Biochemist: The target is a bacterial AraC family transcriptional regulator, and the site mixes greasy side chains with charged ones. How does a nanobody cover the former without leaving the latter short of partners?

The target sequence: MEGSNTYRIREAIEQIIHHYDKPLRIEELAEVASMSVSSFHRNFKEVTAMSPLQFQKLLRLQEARRLLLSESADAADVAFRIGYERASQFSREYSRMFGSPPRADIKRLKENFHFE

The starting nanobody: EVQLVESGGGLVQPGGSLRLSCAASGFTFGISFMSWVRQAPGKGLEWVSYISDGGSYTNYADSVKGRFTISRDNSKNTLYLQMNSLRAEDTASYYCARIYAREYFFKVWGQGTLVTVSS

Predicted complex (target, then binder):
Amino acid sequence: MEGSNTYRIREAIEQIIHHYDKPLRIEELAEVASMSVSSFHRNFKEVTAMSPLQFQKLLRLQEARRLLLSESADAADVAFRIGYERASQFSREYSRMFGSPPRADIKRLKENFHFE
Amino acid sequence: EVQLVESGGGLVQPGGSLRLSCAASGFTFGISFMSWVRQAPGKGLEWVSYISDGGSYTNYADSVKGRFTISRDNSKNTLYLQMNSLRAEDTASYYCARIYAREYFFKVWGQGTLVTVSS
């Protein structure tokens, strides 16, 4: 099933999910997992294959794609809602992860797939 | 409904290679992040690797880095894991899984494919 540290890391993951639009507070996450900060970083990477910051980025950008598909919000508004301070940084990171800028990606998805 | 069918496992000697496949249906594969997870006998699920929908992001557990390669063919709705330099500790049932970060819990849908590394 899970090792002892896997269960504790899941608690930290749920906290990141609930507050994904806010800056990470590593000390609080380590406390939730009942670990030192150094142990938390090591175990989080072992369980998830990514750092806490990488995990938050994945979550933010996947949520941004969902919001752009389901709402009439523009890309800049979505960027700020998910916690980016600059729309240009959002667009660059979105493109790196999904292979296309937000508008082009959403246009392609809507033309090739059905979404309601 | 989501269906993931793993194949390609078998018995192999240490140092050998295998290529696993995962045939996907019931969801839009080409926009989904995918992963391989494994379960050794008597143990919990362990993450192995993941890949983004376009293939531009990949990552690996430290225990397999440099030996395993994840890839995908979106035209065939198929995920792959090339496993080289296999070791006894790689013995496990291997499952493919879909990743949503909002639900980043391992959820397996198939029966898996057994890899046994033994002399």

Structural biologist: Every structure and outcome here is computed, not measured. Numbering runs sequentially along each chain, without an antibody scheme. Each variant builds on the best design so far and is compared with it.

Biochemist: What does F33L/D53Q do to the starting design?

Structural biologist: It is predicted to diminish binding. Binder F33 in CDR1 lies against target L58, M97 and F98, while D53 in CDR2 forms a salt bridge with target R65. Losing the ring, the charge or both could be responsible; the variant has no reliable model.

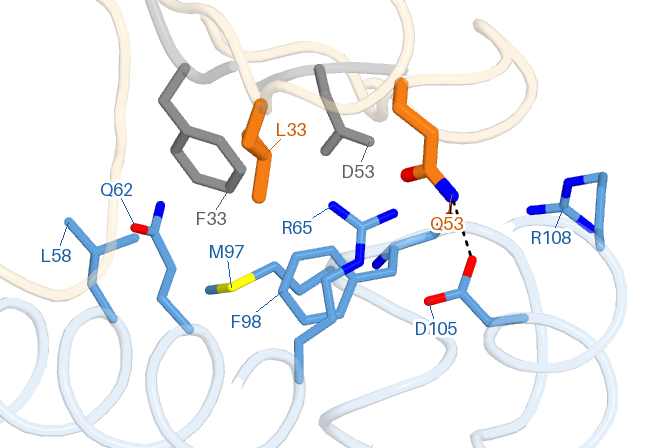
F33L/D53Q near target L58, R65, M97 and F98, with old side chains gray, new ones orange and target residues blue. Here and below, any dashes link polar atoms that lie close in one sampled model; the text goes by what most predictions agree on, which may be fewer bonds.

Biochemist: And F33Y/R102F?

Structural biologist: This scores below the start, with an uncertain pose. Tyrosine brings a hydroxyl to that hydrophobic patch, and phenylalanine in CDR3 cannot replace the salt bridge from binder R102 to target E63. Either could be costly.

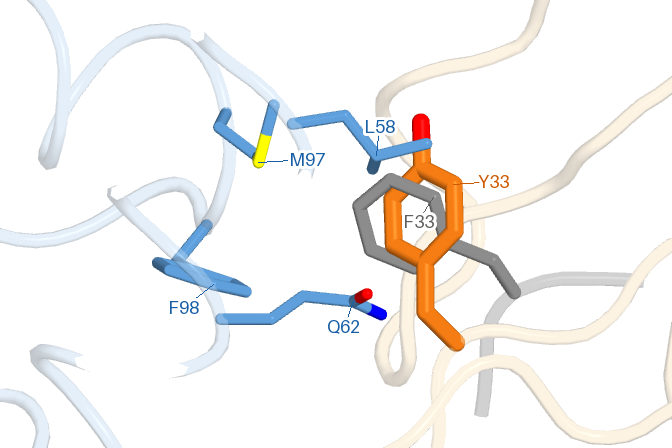
F33Y with target L58, Q62, M97 and F98.

Biochemist: What about Y100H in CDR3?

Structural biologist: Predicted binding is essentially unchanged. Both rings only graze target Q62, so there seems little to gain or lose here.

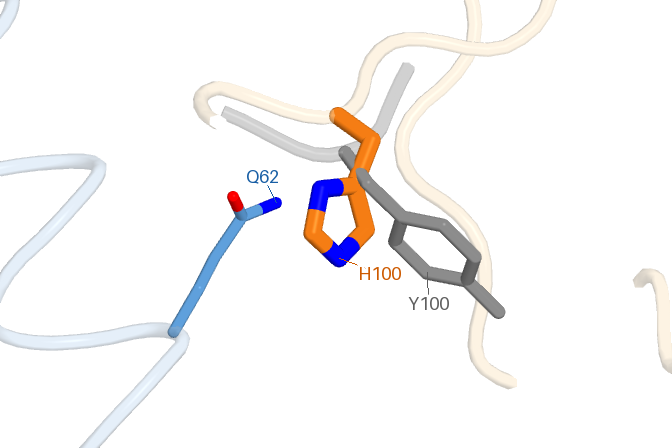
Y100H beside target Q62.

Biochemist: How does I31P/Y104R fare?

Structural biologist: It scores below the start. Binder I31 in CDR1 meets target L109, F113 and F115. Y104 in CDR3 rests against target T48, M50 and F55 and hydrogen-bonds to the T48 backbone. Proline may distort its loop and arginine may suit the nonpolar surface poorly, but no dependable pose shows this.

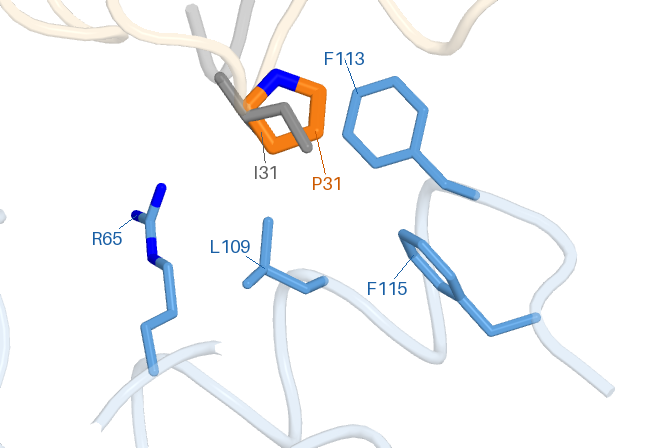
I31P with target L109, F113 and F115.

Biochemist: And N59M in CDR2?

Structural biologist: It scores about level with the start. Methionine cannot make the asparagine's side-chain hydrogen bond to the backbone of target A49. That bond may be dispensable, although the new pose is too uncertain to say what replaces it.

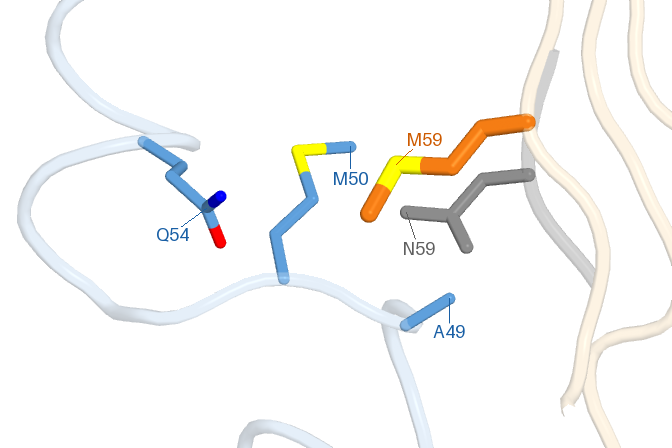
N59M near target A49, M50 and Q54.

Biochemist: What happens with F33R/Y104V?

Structural biologist: The pair is predicted to diminish binding, and its placement is unresolved. It removes two aromatic contacts, putting a charge by target L58, M97 and F98 and a short side chain by F55. Their effects cannot be separated.

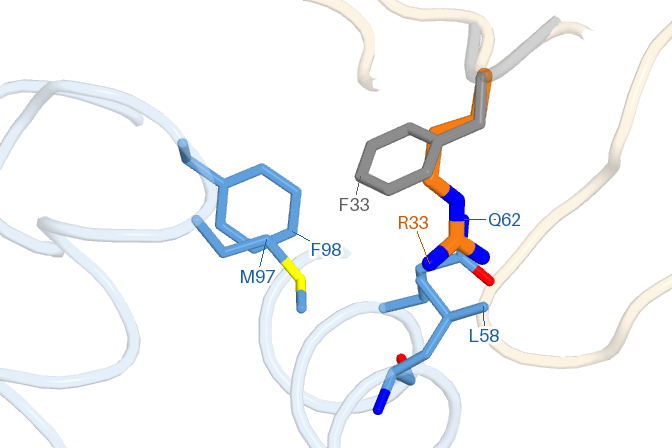
F33R, with the variant laid onto the earlier pose, near target L58, M97 and F98.

Biochemist: And Y57F/Y100G?

Structural biologist: That also falls below the start, without a trustworthy pose. Binder Y57 in CDR2, which contacts target M97, loses only its hydroxyl. Position 100 loses its whole side chain, and glycine might loosen CDR3.

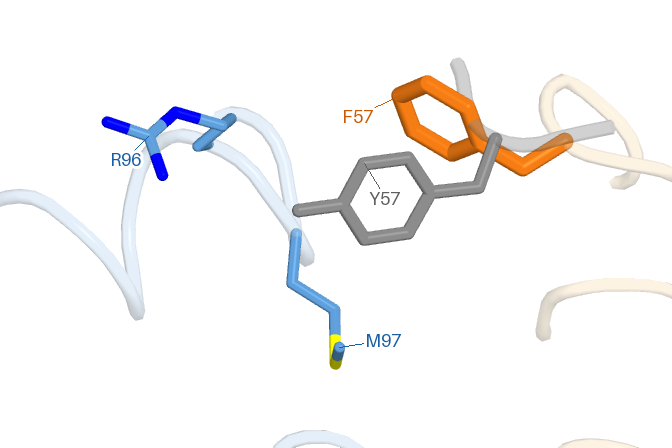
Y57F beside target R96 and M97.

Biochemist: What does N59L/F105L do?

Structural biologist: It is predicted to boost binding and becomes the best design so far. Binder position 59 trades its hydrogen bond for nonpolar contact with target M50. In CDR3, L105 reaches target R10, where phenylalanine had no consistent partner. Elsewhere, binder Y50 gains a hydrogen bond to the target T48 backbone, and binder Y100 engages target Q62 and E63. The benefit may be spread across these changes.

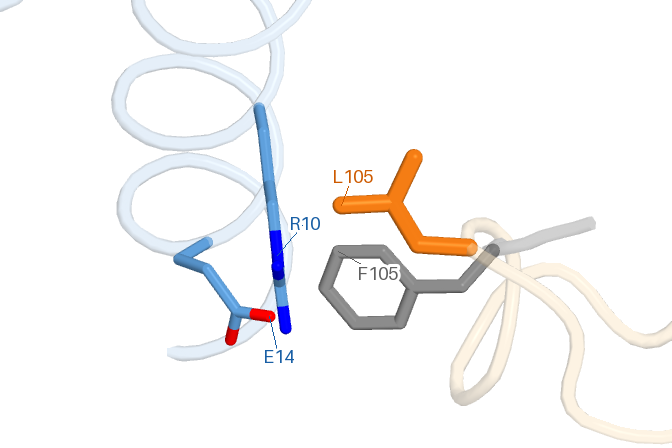
F105L with target R10 and E14.

Biochemist: With those mutations kept, what about Y100G alone?

Structural biologist: It scores below the best design so far. Here binder Y100 leans on target Q62 and hydrogen-bonds to E63 and R66. Glycine can do neither and adds flexibility, which plausibly explains the drop, though the pose is uncertain.

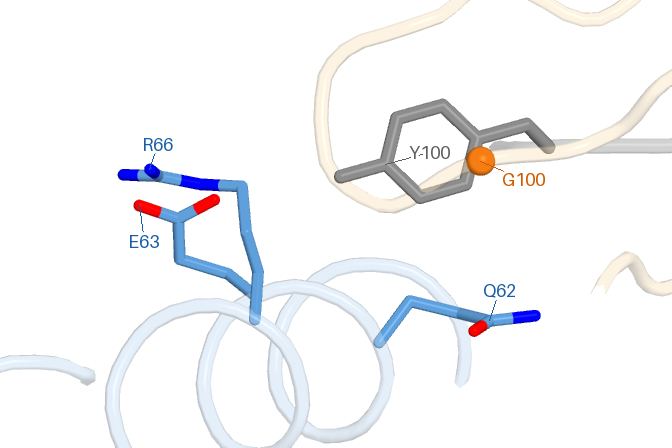
Y100G near target Q62, E63 and R66.

Biochemist: And A101I/Y104F, both in CDR3?

Structural biologist: There is no clear change in predicted binding, so neither is kept. Isoleucine retains alanine's contacts with target F55, L58 and L59, but loses the backbone hydrogen bond to Q62 while still touching that residue. The ring at binder 104 shifts from target I13, T48 and F55 to R10 and I13, and binder Y100 loses its bond to target E63. Gains and losses may cancel.

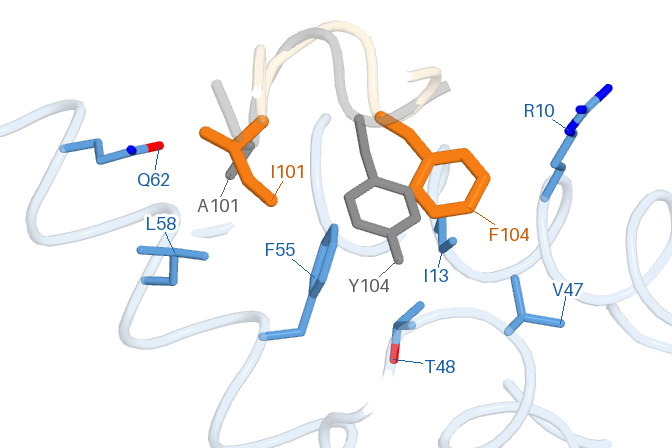
A101I/Y104F among target R10, I13, T48, F55, L58 and Q62.

Biochemist: How about Y57I/Y104H?

Structural biologist: It scores far below the best design so far. The binder loses the ring against target M97, and the ring against target I13, T48 and F55 becomes smaller and more polar. Both surfaces may prefer broad aromatic cover, but there is no reliable pose to check.

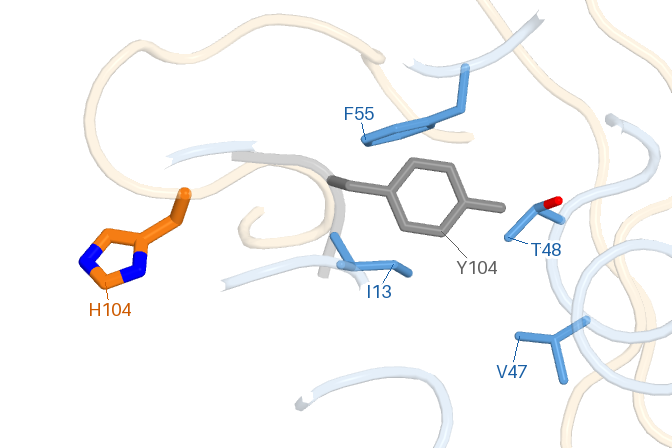
Y104H, with the variant laid onto the earlier pose, near target I13, T48 and F55.

Biochemist: And Y50M/S56L in CDR2?

Structural biologist: Predicted binding holds roughly steady, and the pair is not kept. Binder position 50 exchanges its hydrogen bond to target T48 and contact with target M50 for contact with target L58. Binder 56 loses a hydrogen bond to the target M97 backbone and just brushes G99. Framework W47 gains contact with target A49, so nonpolar packing perhaps offsets the lost bonds.

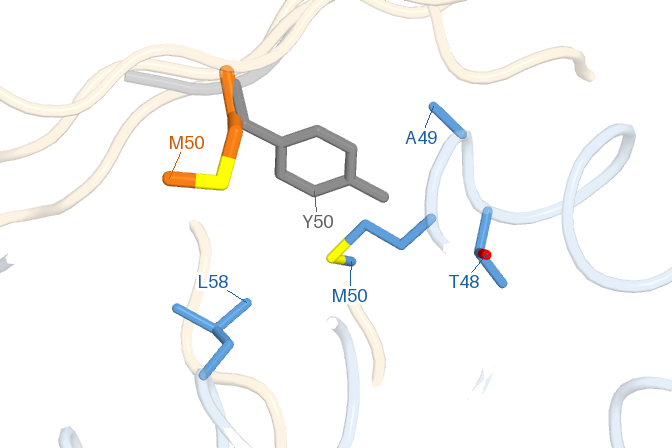
Y50M with target T48, A49, M50 and L58.

Biochemist: What does A101L/R102Y give?

Structural biologist: It is predicted to diminish binding. Of alanine's partners, leucine keeps only target L59. Tyrosine reaches target I17 and removes an unfavorable approach to R66, but forfeits the E63 salt bridge. Binder Y100 and Y104 also lose contacts, suggesting that CDR3 sits less well overall.

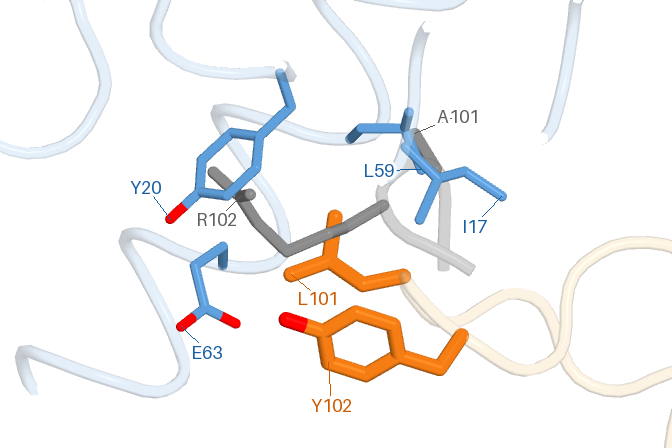
A101L/R102Y, with the old binder laid onto the new pose, near target I17, Y20, L59 and E63.

Biochemist: And Y57W/A101I?

Structural biologist: This scores far above the best design so far and takes its place. Where tyrosine reached only target M97, the larger tryptophan spans target M50, L58 and M97. Binder L59 also picks up target A49. However, binder I101 merely skims target L59, Q62 and E63, and binder Y100 loses its Q62 and E63 contacts. Tryptophan's wider coverage is the likelier explanation, but no variant isolates it.

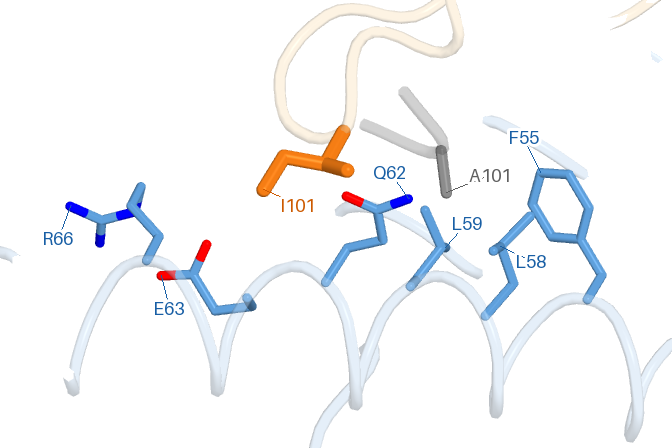
A101I among target F55, L58, L59, Q62 and E63.

Biochemist: Building on that, what about L59I in the binder?

Structural biologist: It is predicted to boost binding further and is carried forward. Both isomers touch target A49 and M50, so the local contacts do not explain the gain. Isoleucine branches closer to the backbone and may subtly reseat the binder, whose F106 in CDR3 now meets target I13.

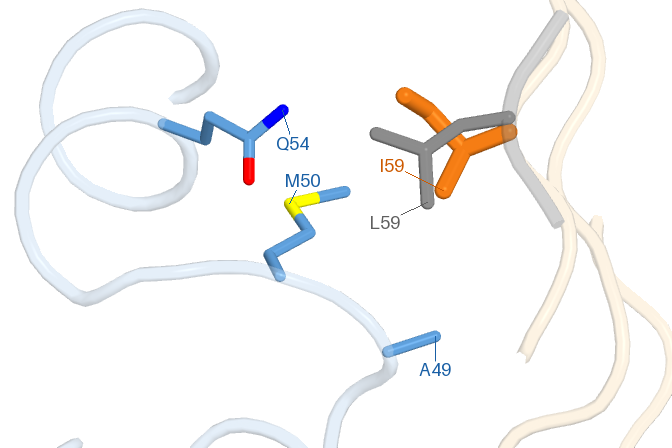
L59I beside target A49, M50 and Q54.

Biochemist: And Y50S/I101E?

Structural biologist: That lands far below the best design so far. Binder Y50 covers target T48 and M50 and hydrogen-bonds to the T48 backbone, while I101 now rests against target Q62 and R66. Neither replacement makes a lasting contact. Serine is probably too short, and glutamate may be repelled by target E63 despite the nearby R66.

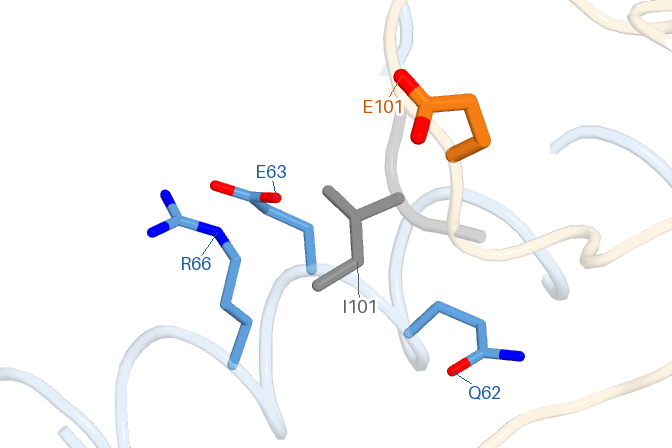
I101E near target Q62, E63 and R66.

Biochemist: What about I101P?

Structural biologist: It scores about the same and is not kept. Proline stays against target Q62 but loses R66, suggesting that this extra contact contributes little.

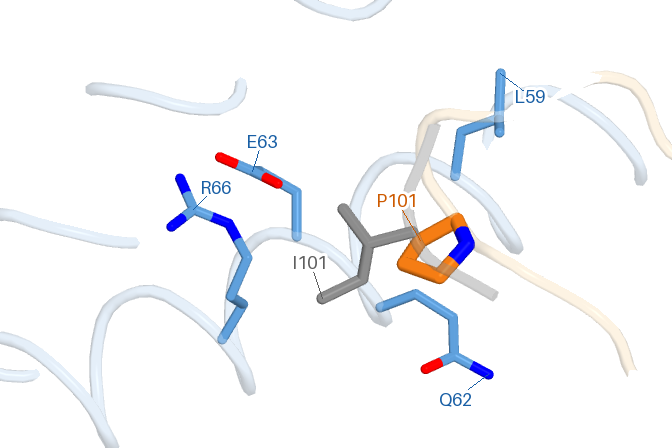
I101P with target L59, Q62, E63 and R66.

Biochemist: Which design comes out best overall?

Structural biologist: The one carrying Y57W/N59I/A101I/F105L. It scores far above the start, and its interface is confidently modelled.

Its sequence: EVQLVESGGGLVQPGGSLRLSCAASGFTFGISFMSWVRQAPGKGLEWVSYISDGGSWTIYADSVKGRFTISRDNSKNTLYLQMNSLRAEDTASYYCARIYIREYLFKVWGQGTLVTVSS

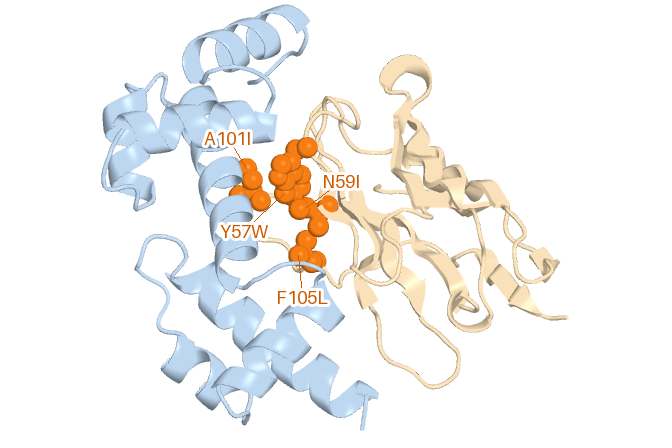
The final complex, with the target pale blue, the binder pale orange and side chains that differ from the start as orange spheres.

Biochemist: So what does this target want from a binder?

Structural biologist: The predictions favor broad hydrophobic coverage with charged partners around it. Binder F33 and W57 supply aromatic rings over target L58 and M97, extending to F98 and M50 respectively. Binder 59 does best as isoleucine against target A49 and M50, beside binder Y50 and its hydrogen bond to target T48. Binder I31 covers target L109, F113 and F115, L105 now meets target F55, and F106 reaches target R10, I13 and V47.

The modelled salt bridges join binder D53 to target R65 and R108, binder R102 to target E63, and binder D62 to target K45. Binder 101 accepts isoleucine or proline.

The predictions disfavor glycine at binder 100. They also caution against replacing F33, putting small or polar residues at 104, removing the charges at 53 or 102, and combining serine at 50 with glutamate at 101. Those warnings come from paired mutations, so the cost of each alone remains uncertain.